The target was the chaperone modulator CbpM from Echinicola.

Target sequence: MIPEEYISIERLSRLYKVSLTFFEELDDYGLVRFQTVKQLRCVHEDELKRIETIIRLHHELEINTAGIETILHLIKKVENLQEEIQRIQNRLDLYED

Starting nanobody (VHH), numbered sequentially along the chain: QVQLQESGGGLVQAGGSLRLSCAASERKILRYPMGWFRQAPGREREFLAQIFSFEGVTYYAESVKDRTTISRDNAKNTVYLEMNNLNADDTGIYFCAALNLFSDDDDDEFGYWGQGTQVTVSS

Structure prediction before any mutation:
């Protein structure tokens, strides 16, 4: 019925054992990209890793959605800094014989 | 066609541990939640543990959660079950299973199953 790359939030709610309200909060914070496909609210499979990260933060650490948004922002900053460090190191390697 | 093959079964002494492996035939299994089940003689198949594809979201049956770990190694296309402190009630055939997360929206059951591996716990 829906394309193979998509899964409805109703099915995600059942399989991951989270409420539909949980997904509404993720949408309110802009943490996950949602699409309407065949009149169903869906996510693309590329979002599943991010959704699983959010579920773990929420369930294992009992962090609310606002805290999760902050953590994901900080993770992105760390990743950007790590990329910068690698770029600088690559330039230093060019000066080695 | 997804094929699953369990290994690591056999005879184990009571109080011991088991470590089972489930190898999948295709890399596309990496997109699927994976689970372990068991079936004792004369009983219905029992859910043990489930692991999702990406960040290791896991679920365990209450009866075994304190002594059981499910994990996956996506580079080896393999899912593992580890269970400690075994007793005679743990004897049975252990099955690996996969759920196609992207199938029809109302199909929440595991659709792909391995042959099973026998685990026998001696006293």
């Amino acid at each position: 019925m829906i394309p193979e790359e998509y899964i409805s939030i109703e099915r995600l709610s059942r399989l991951y054992k989270v409420s539909l309200t949980f997904f509404e909060e993720l949408d309110d914070y802009g943490l996950v990209r949602f699409q309407t496909v065949k009149q169903l609210r869906c996510v693309h499979e590329d979002e599943l890793k991010r959704i699983e990260t959010i579920i773990r933060l929420h369930h294992e650490l009992e962090i609310n959605t606002a805290g999760i948004e902050t953590i994901l922002h900080l993770i992105k900053k760390v990743e950007n800094l790590q990329e910068e460090i690698q770029r600088i190191q690559n330039r230093l390697d060019l000066y080695e014989d | 066609q997804v094929q699953l093959q369990e290994s690591g079964g056999g005879l184990v002494q009571a109080g011991g541990s088991l470590r089972l492996s489930c190898a999948a035939s295709e890399r596309k299994i990496l997109r699927y939640p994976m689970g372990w089940f068991r079936q004792a003689p004369g009983r219905e198949r029992e859910f043990l543990a489930q692991i999702f594809s990406f960040e290791g979201v896991t679920y365990y049956a209450e009866s075994v959660k304190d002594r059981t770990t499910i994990s996956r190694d996506n580079a080896k296309n393999t899912v593992y079950l580890e269970m400690n402190n075994l007793n005679a009630d743990d004897t049975g055939i252990y099955f690996c299973a996969a759920l196609n997360l992207f199938s029809d929206d109302d199909d929440d059951e595991f659709g792909y199953w391995g042959q099973g591996t026998q685990v026998t716990v001696s006293s």

All structures and all statements about binding here come from computation, not from experiment.

The first variant, F54Q/L101M, gave a predicted gain over the starting design. In CDR2, Q54 kept the phenylalanine's contacts with target L48, K49 and E52, so an aromatic ring seemed unnecessary there. In CDR3, M101 stayed against target L15 but traded I7 for L48, while nearby D106 gained a salt bridge to target R14. The two mutations were not tested separately, and both entered the template, the best design so far.

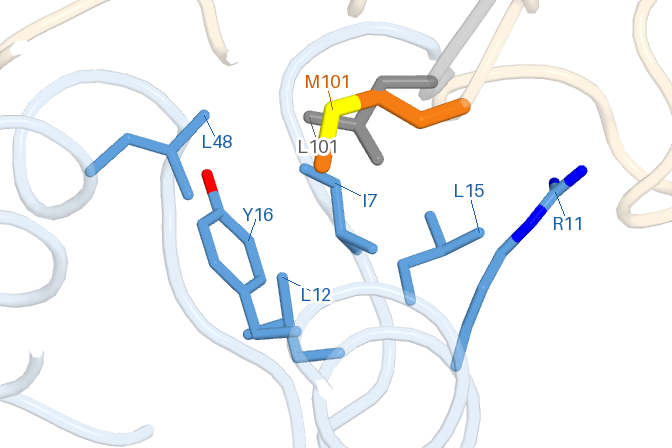
L101M with target I7, R11, L12, L15, Y16 and L48; in close-ups the old side chain is gray, the new one orange and the target's residues blue. Here and below, any dashes link polar atoms that lie close in one sampled model; only those that persist from model to model count as bonds in the text.

With Q54N/D106T, predicted affinity fell, and the template was kept. The shorter N54 held its contacts and added a hydrogen bond to target E52. Neutral T106, however, only grazed target R14, and the loss of that salt bridge may have outweighed the new bond.

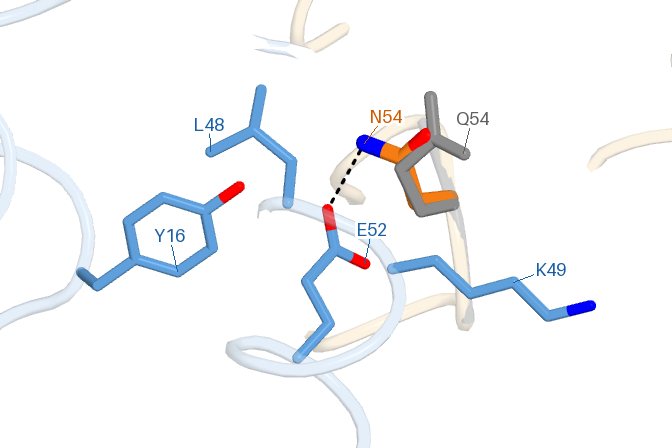
Q54N with target Y16, L48, K49 and E52.

S53A was predicted to strengthen binding and was carried forward. Serine and alanine at this CDR2 position both made only marginal contact with target E52. The hydroxyl appeared dispensable, but the contacts did not explain the gain.

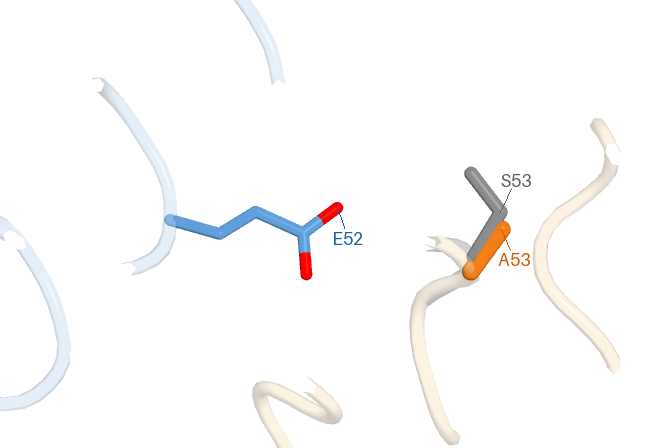
S53A beside target E52.

F52M/E55G/G56I, all in CDR2, raised predicted affinity and became the template. M52 lay against target L15 and Y16, as the phenylalanine had. G55 gave up the glutamate's contacts, including a salt bridge to target K49, while I56 added a side chain against target E52 and R56. Binder A53 and V57 gained backbone hydrogen bonds to target E52. The loop may have fitted the helix better as a whole, although no single mutation could be credited.

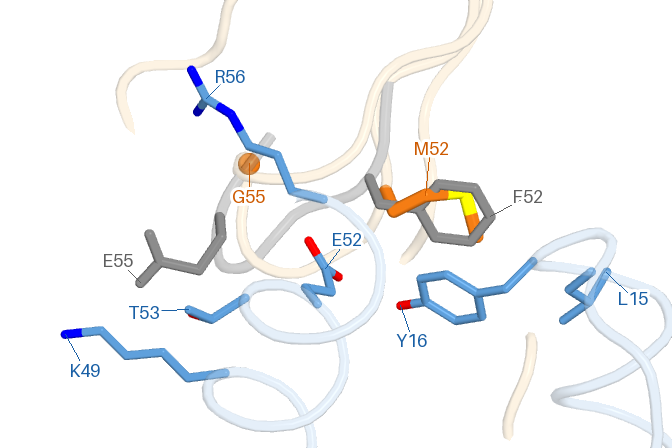
E55G and F52M with target L15, Y16, K49, E52, T53 and R56.

L99M/N100R was expected to hurt and was dropped. M99 preserved the CDR3 contact with target L15. R100 made a backbone hydrogen bond to target R11, which the asparagine had scarcely reached, while binder S103 lost its side-chain bond to R11. A positive charge so near a target arginine may have been unfavorable.

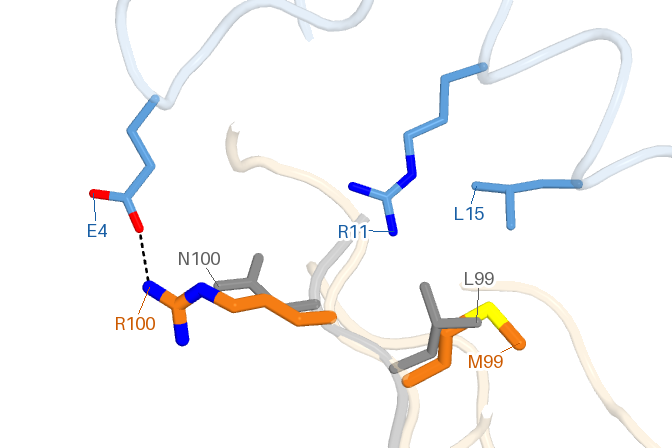
L99M and N100R with target E4, R11 and L15.

L99E/F102D/D107P produced a large predicted loss and was discarded. Binder F102 had rested against target E5, I7, E45 and L48, whereas D102 left that patch, and neighboring M101 lost target I7 and L48 too. E99 set a charge against hydrophobic target L15, and P107 touched target R14 but lacked the backbone hydrogen bond to R11. Removing the ring from a partly hydrophobic, partly acidic surface was a plausible main cause, though it was not isolated.

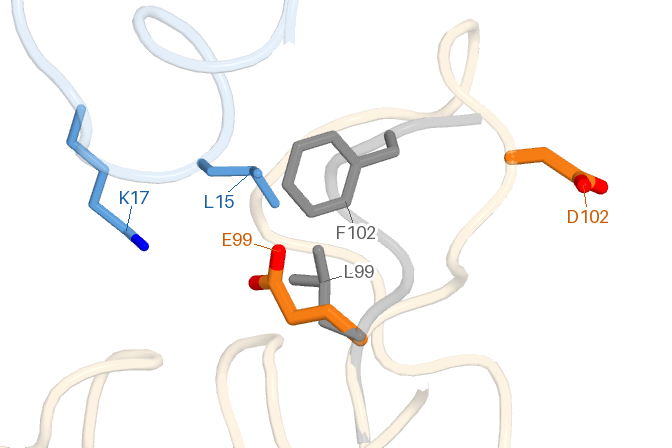
F102D and L99E with target L15 and K17, the old binder laid onto the new pose.

Predicted affinity fell with A53N/Y59I, leaving the template unchanged. N53 exchanged the backbone hydrogen bond to target E52 for a bond to Y16. Binder Y59 had lain along target Y16 and K17 and hydrogen-bonded to the Y16 backbone. Isoleucine, shorter and without a hydroxyl, kept only the K17 contact, which may account for part of the loss.

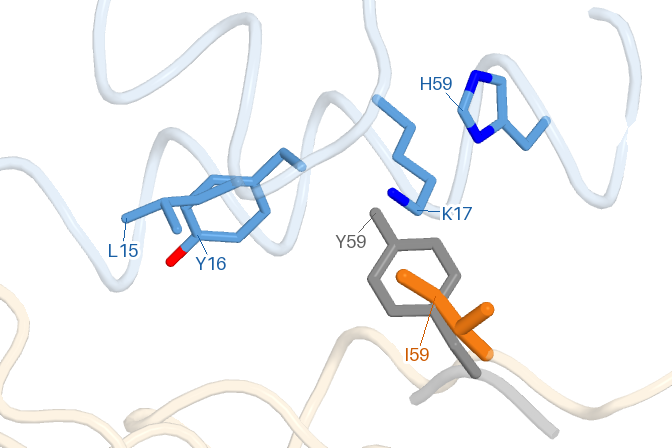
Y59I with target L15, Y16, K17 and H59.

A53Q/G55Y/D106E was predicted to weaken binding greatly and was not kept. Q53 retained the backbone bond to target E52 and reached L48, Y55 hardly met the target, and E106 preserved the salt bridge to target R14. These contacts offered no clear cause. Larger residues at binder positions 53 and 55 might have strained the CDR2 turn.

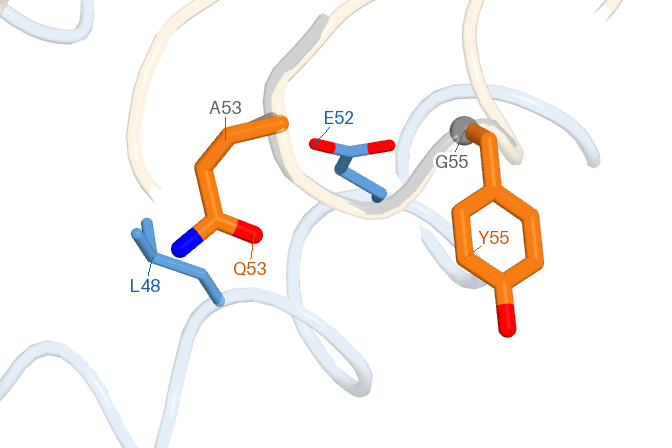
A53Q and G55Y with target L48 and E52.

M52F/T58A/S103D gave a predicted loss and was set aside. F52 touched target L15 and Y16 just as methionine had, and A58 only brushed target E60. D103 kept the backbone bond to target R11 but lost the serine's side-chain bond. Elsewhere, binder L99 lost target L15, and binder D106 lost its salt bridge to R14.

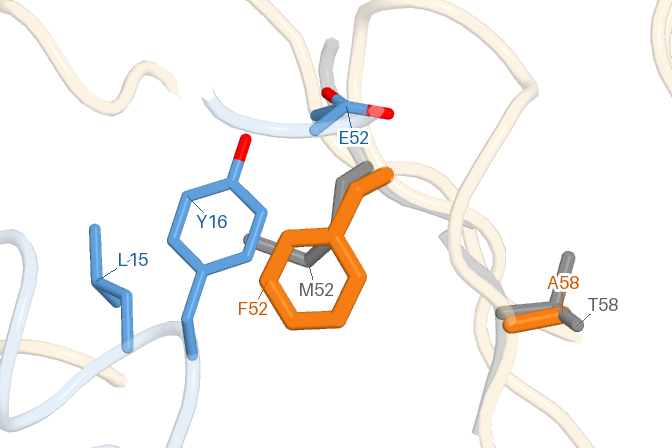
M52F and T58A with target L15, Y16 and E52.

S103D alone left predicted affinity about the same, so the template stood. Again only the backbone bond to target R11 remained. The serine's side-chain bond therefore seemed to matter little, and the preceding loss more likely involved M52F or T58A.

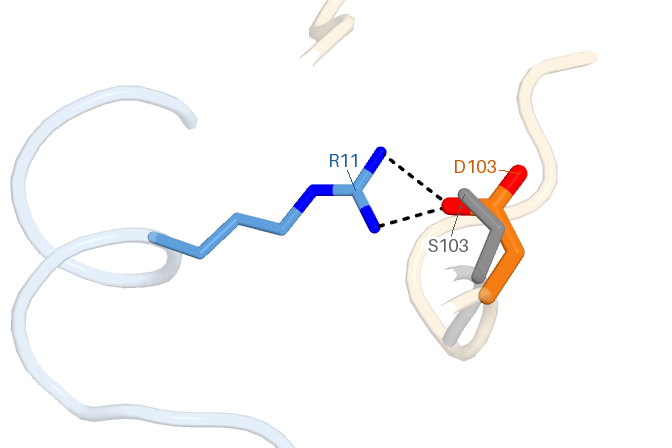
S103D beside target R11.

For R31K/M52L/Q54F, predicted affinity fell sharply, and none of the mutations was kept. In CDR1, K31 held the salt bridge to target E45 but lost the arginine's bonds to E4, perhaps because lysine offers fewer hydrogen-bond donors. L52 shifted from target L15 toward E52 while still touching Y16, and binder V57 lost its Y16 contact and its backbone bond to E52. F54 made the same contacts as glutamine.

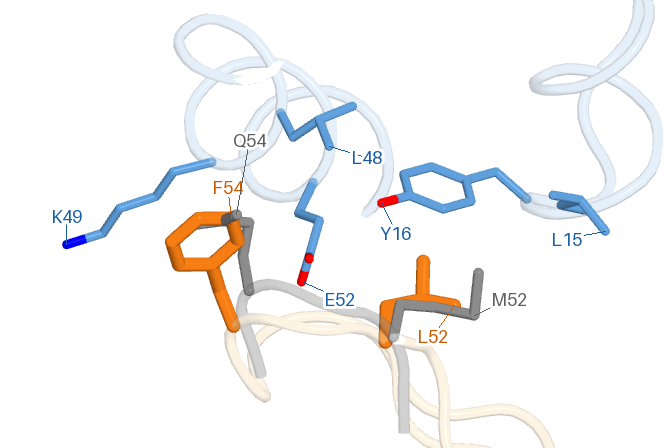
Q54F and M52L with target L15, Y16, K49, L48 and E52.

Y59E/S103R was expected to hurt, and the template stayed. E59 formed a salt bridge with target K17 but gave up the tyrosine's contact and hydrogen bond with Y16. R103 kept only the backbone bond to target R11 and brought a like charge close to it. Either change could have been responsible, but both replacements of binder Y59 had now lost target Y16.

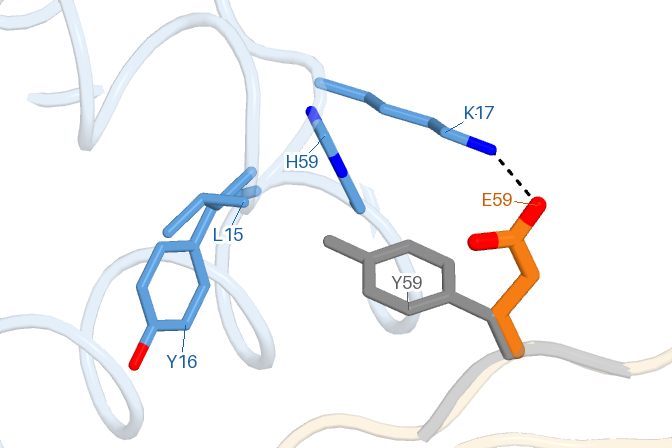
Y59E with target L15, Y16, K17 and H59.

I29F/S103D/D107S brought a predicted gain and became the template. D103 now formed a salt bridge with target R11, and S107 kept the backbone bond to that same arginine. CDR1 position 29 stayed off the target, although nearby R31 lay more closely against target E4. Binder L99 lost target L15. Since S103D alone had been neutral, the gain appeared to need at least one of the other mutations; removing the charge at 107 may have eased repulsion within the very acidic CDR3.

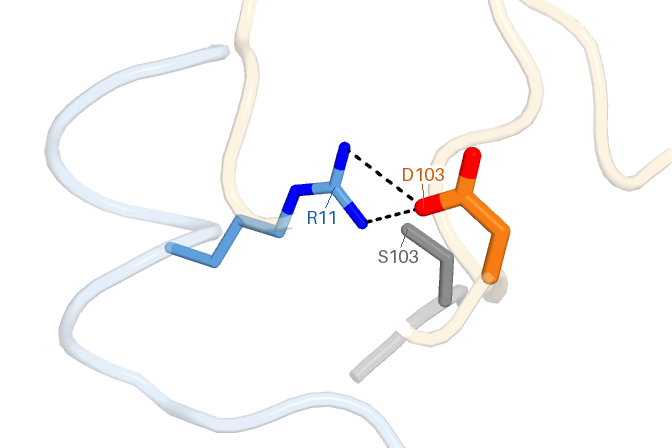
S103D beside target R11.

P33I made no appreciable difference to predicted affinity and was not adopted. Unlike the proline, this CDR1 isoleucine reached target L15, and binder L99 regained its contact there. More hydrophobic coverage of L15 apparently added little.

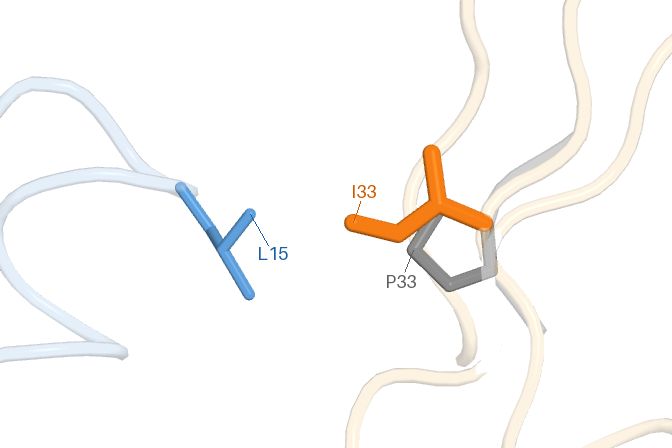
P33I beside target L15.

L30S/T58A/E109D was also predicted to be neutral, and the template was retained. Binder position 30 only skimmed target L48 as either leucine or serine, and positions 58 and 109 made no lasting contact. The tolerance of T58A here pointed, indirectly, to M52F as the source of the earlier loss with M52F/T58A/S103D.

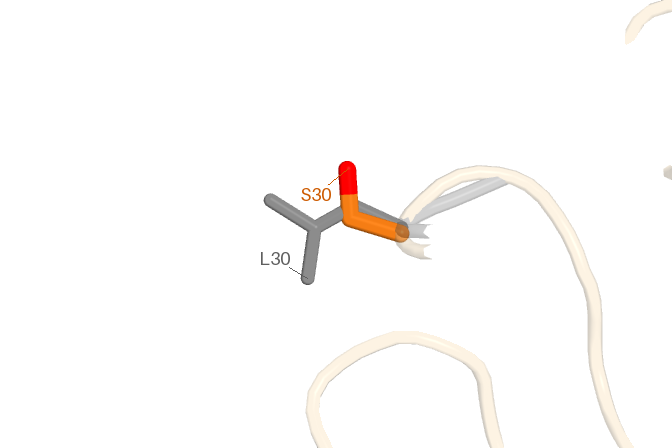
L30S, with no target residue close enough to be drawn.

With K28R/P33I/E109D, predicted affinity held steady, so the variant was not taken up. R28 in CDR1 made a salt bridge to target E4 that the lysine had not, I33 again met target L15, and D109 stayed clear of the interface. Binder V57 lost target Y16, which might have offset the additions.

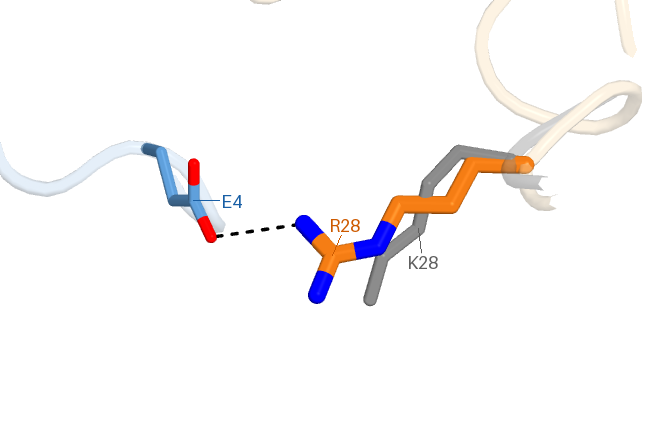
K28R beside target E4.

R31N/M52S/D108I led to a large predicted loss and was rejected. N31 lost the salt bridges to target E4 and E45. Small, polar S52 left target L15 and Y16 to hydrogen-bond with E52, while binder G55 and V57 lost their backbone bonds to that glutamate. I108 still lay against the target but could not replace the aspartate's salt bridges to R11 and R14, and binder D103 lost its own to R11. All three CDRs were disturbed, so the loss could not be assigned to one.

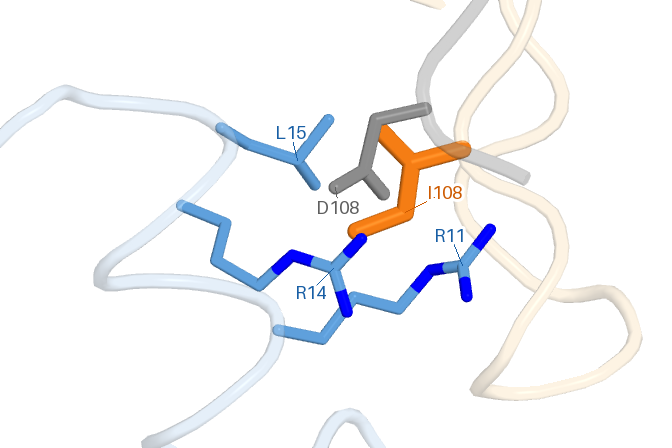
D108I with target R11, R14 and L15.

P33I/G111K was expected neither to help nor to hurt, and the template remained. Binder I33 and L99 touched target L15 as in the single mutant, while CDR3 position 111 stayed away from the target as glycine or lysine.

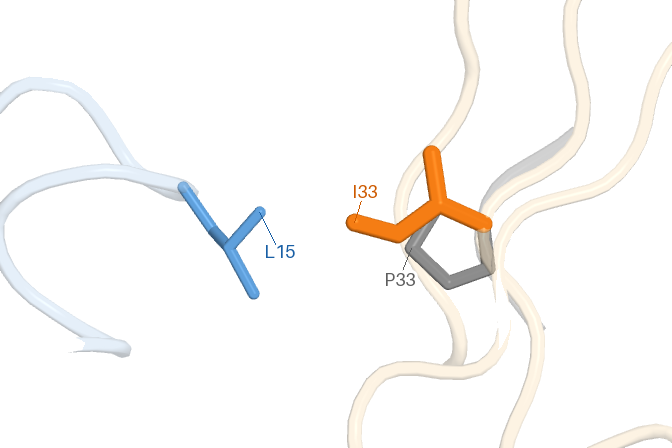
P33I beside target L15.

K28R/E109D left predicted binding essentially unchanged and was not carried forward. R28 again paired with target E4, and D109 made no persistent contact. This time binder V57 kept target Y16, suggesting that the extra salt bridge itself was worth little, perhaps because binder R31 already engaged E4.

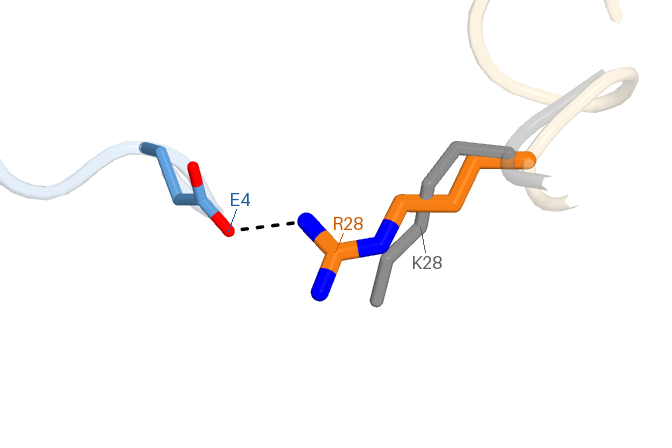
K28R beside target E4.

The best design overall was the template reached with I29F/S103D/D107S. Relative to the start it carried I29F/F52M/S53A/F54Q/E55G/G56I/L101M/S103D/D107S, with a large predicted gain in affinity and a confidently modelled interface.

Final sequence: QVQLQESGGGLVQAGGSLRLSCAASERKFLRYPMGWFRQAPGREREFLAQIMAQGIVTYYAESVKDRTTISRDNAKNTVYLEMNNLNADDTGIYFCAALNMFDDDDSDEFGYWGQGTQVTVSS

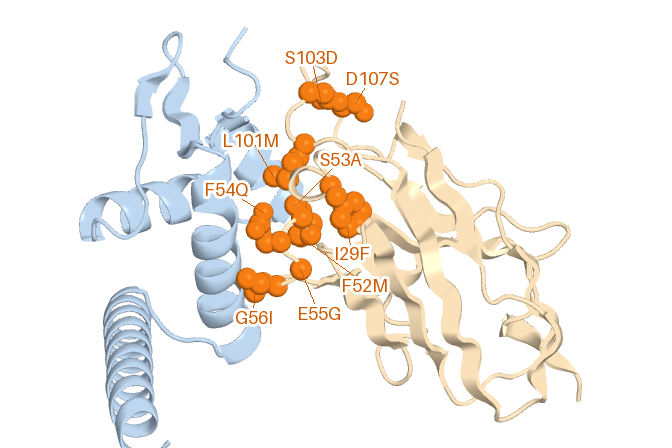
The whole final complex, with the target pale blue, the binder pale orange and side chains that differ from the start as orange spheres.

Taken together, the predictions favored a binder that covered the target's hydrophobic I7, L15, Y16 and L48 and matched the charges around them. Binder M52, M101 and F102 supplied much of that cover, with the ring and hydroxyl of Y59 against target Y16 and K17. In CDR2, the favored arrangement had small residues at 53 and 55, glutamine at 54, and aliphatic I56 and V57, with the backbone hydrogen-bonding to target E52. Target R11 and R14 were best met by CDR3 backbone bonds and aspartates at 103, 106 and 108, and target E4 and E45 by arginine at binder position 31.

The predictions disfavored variants that removed the binder's aromatics at 59 or 102, replaced M52, enlarged positions 53 and 55, gave up the salt bridges of R31, D106 or D108, or put arginine at 100 or 103 near target R11. Most of these mutations were tested in combination, so their individual effects remained inferences. Extra contacts from binder positions 28 and 33, and the peripheral changes at 30, 109 and 111, brought no predicted benefit.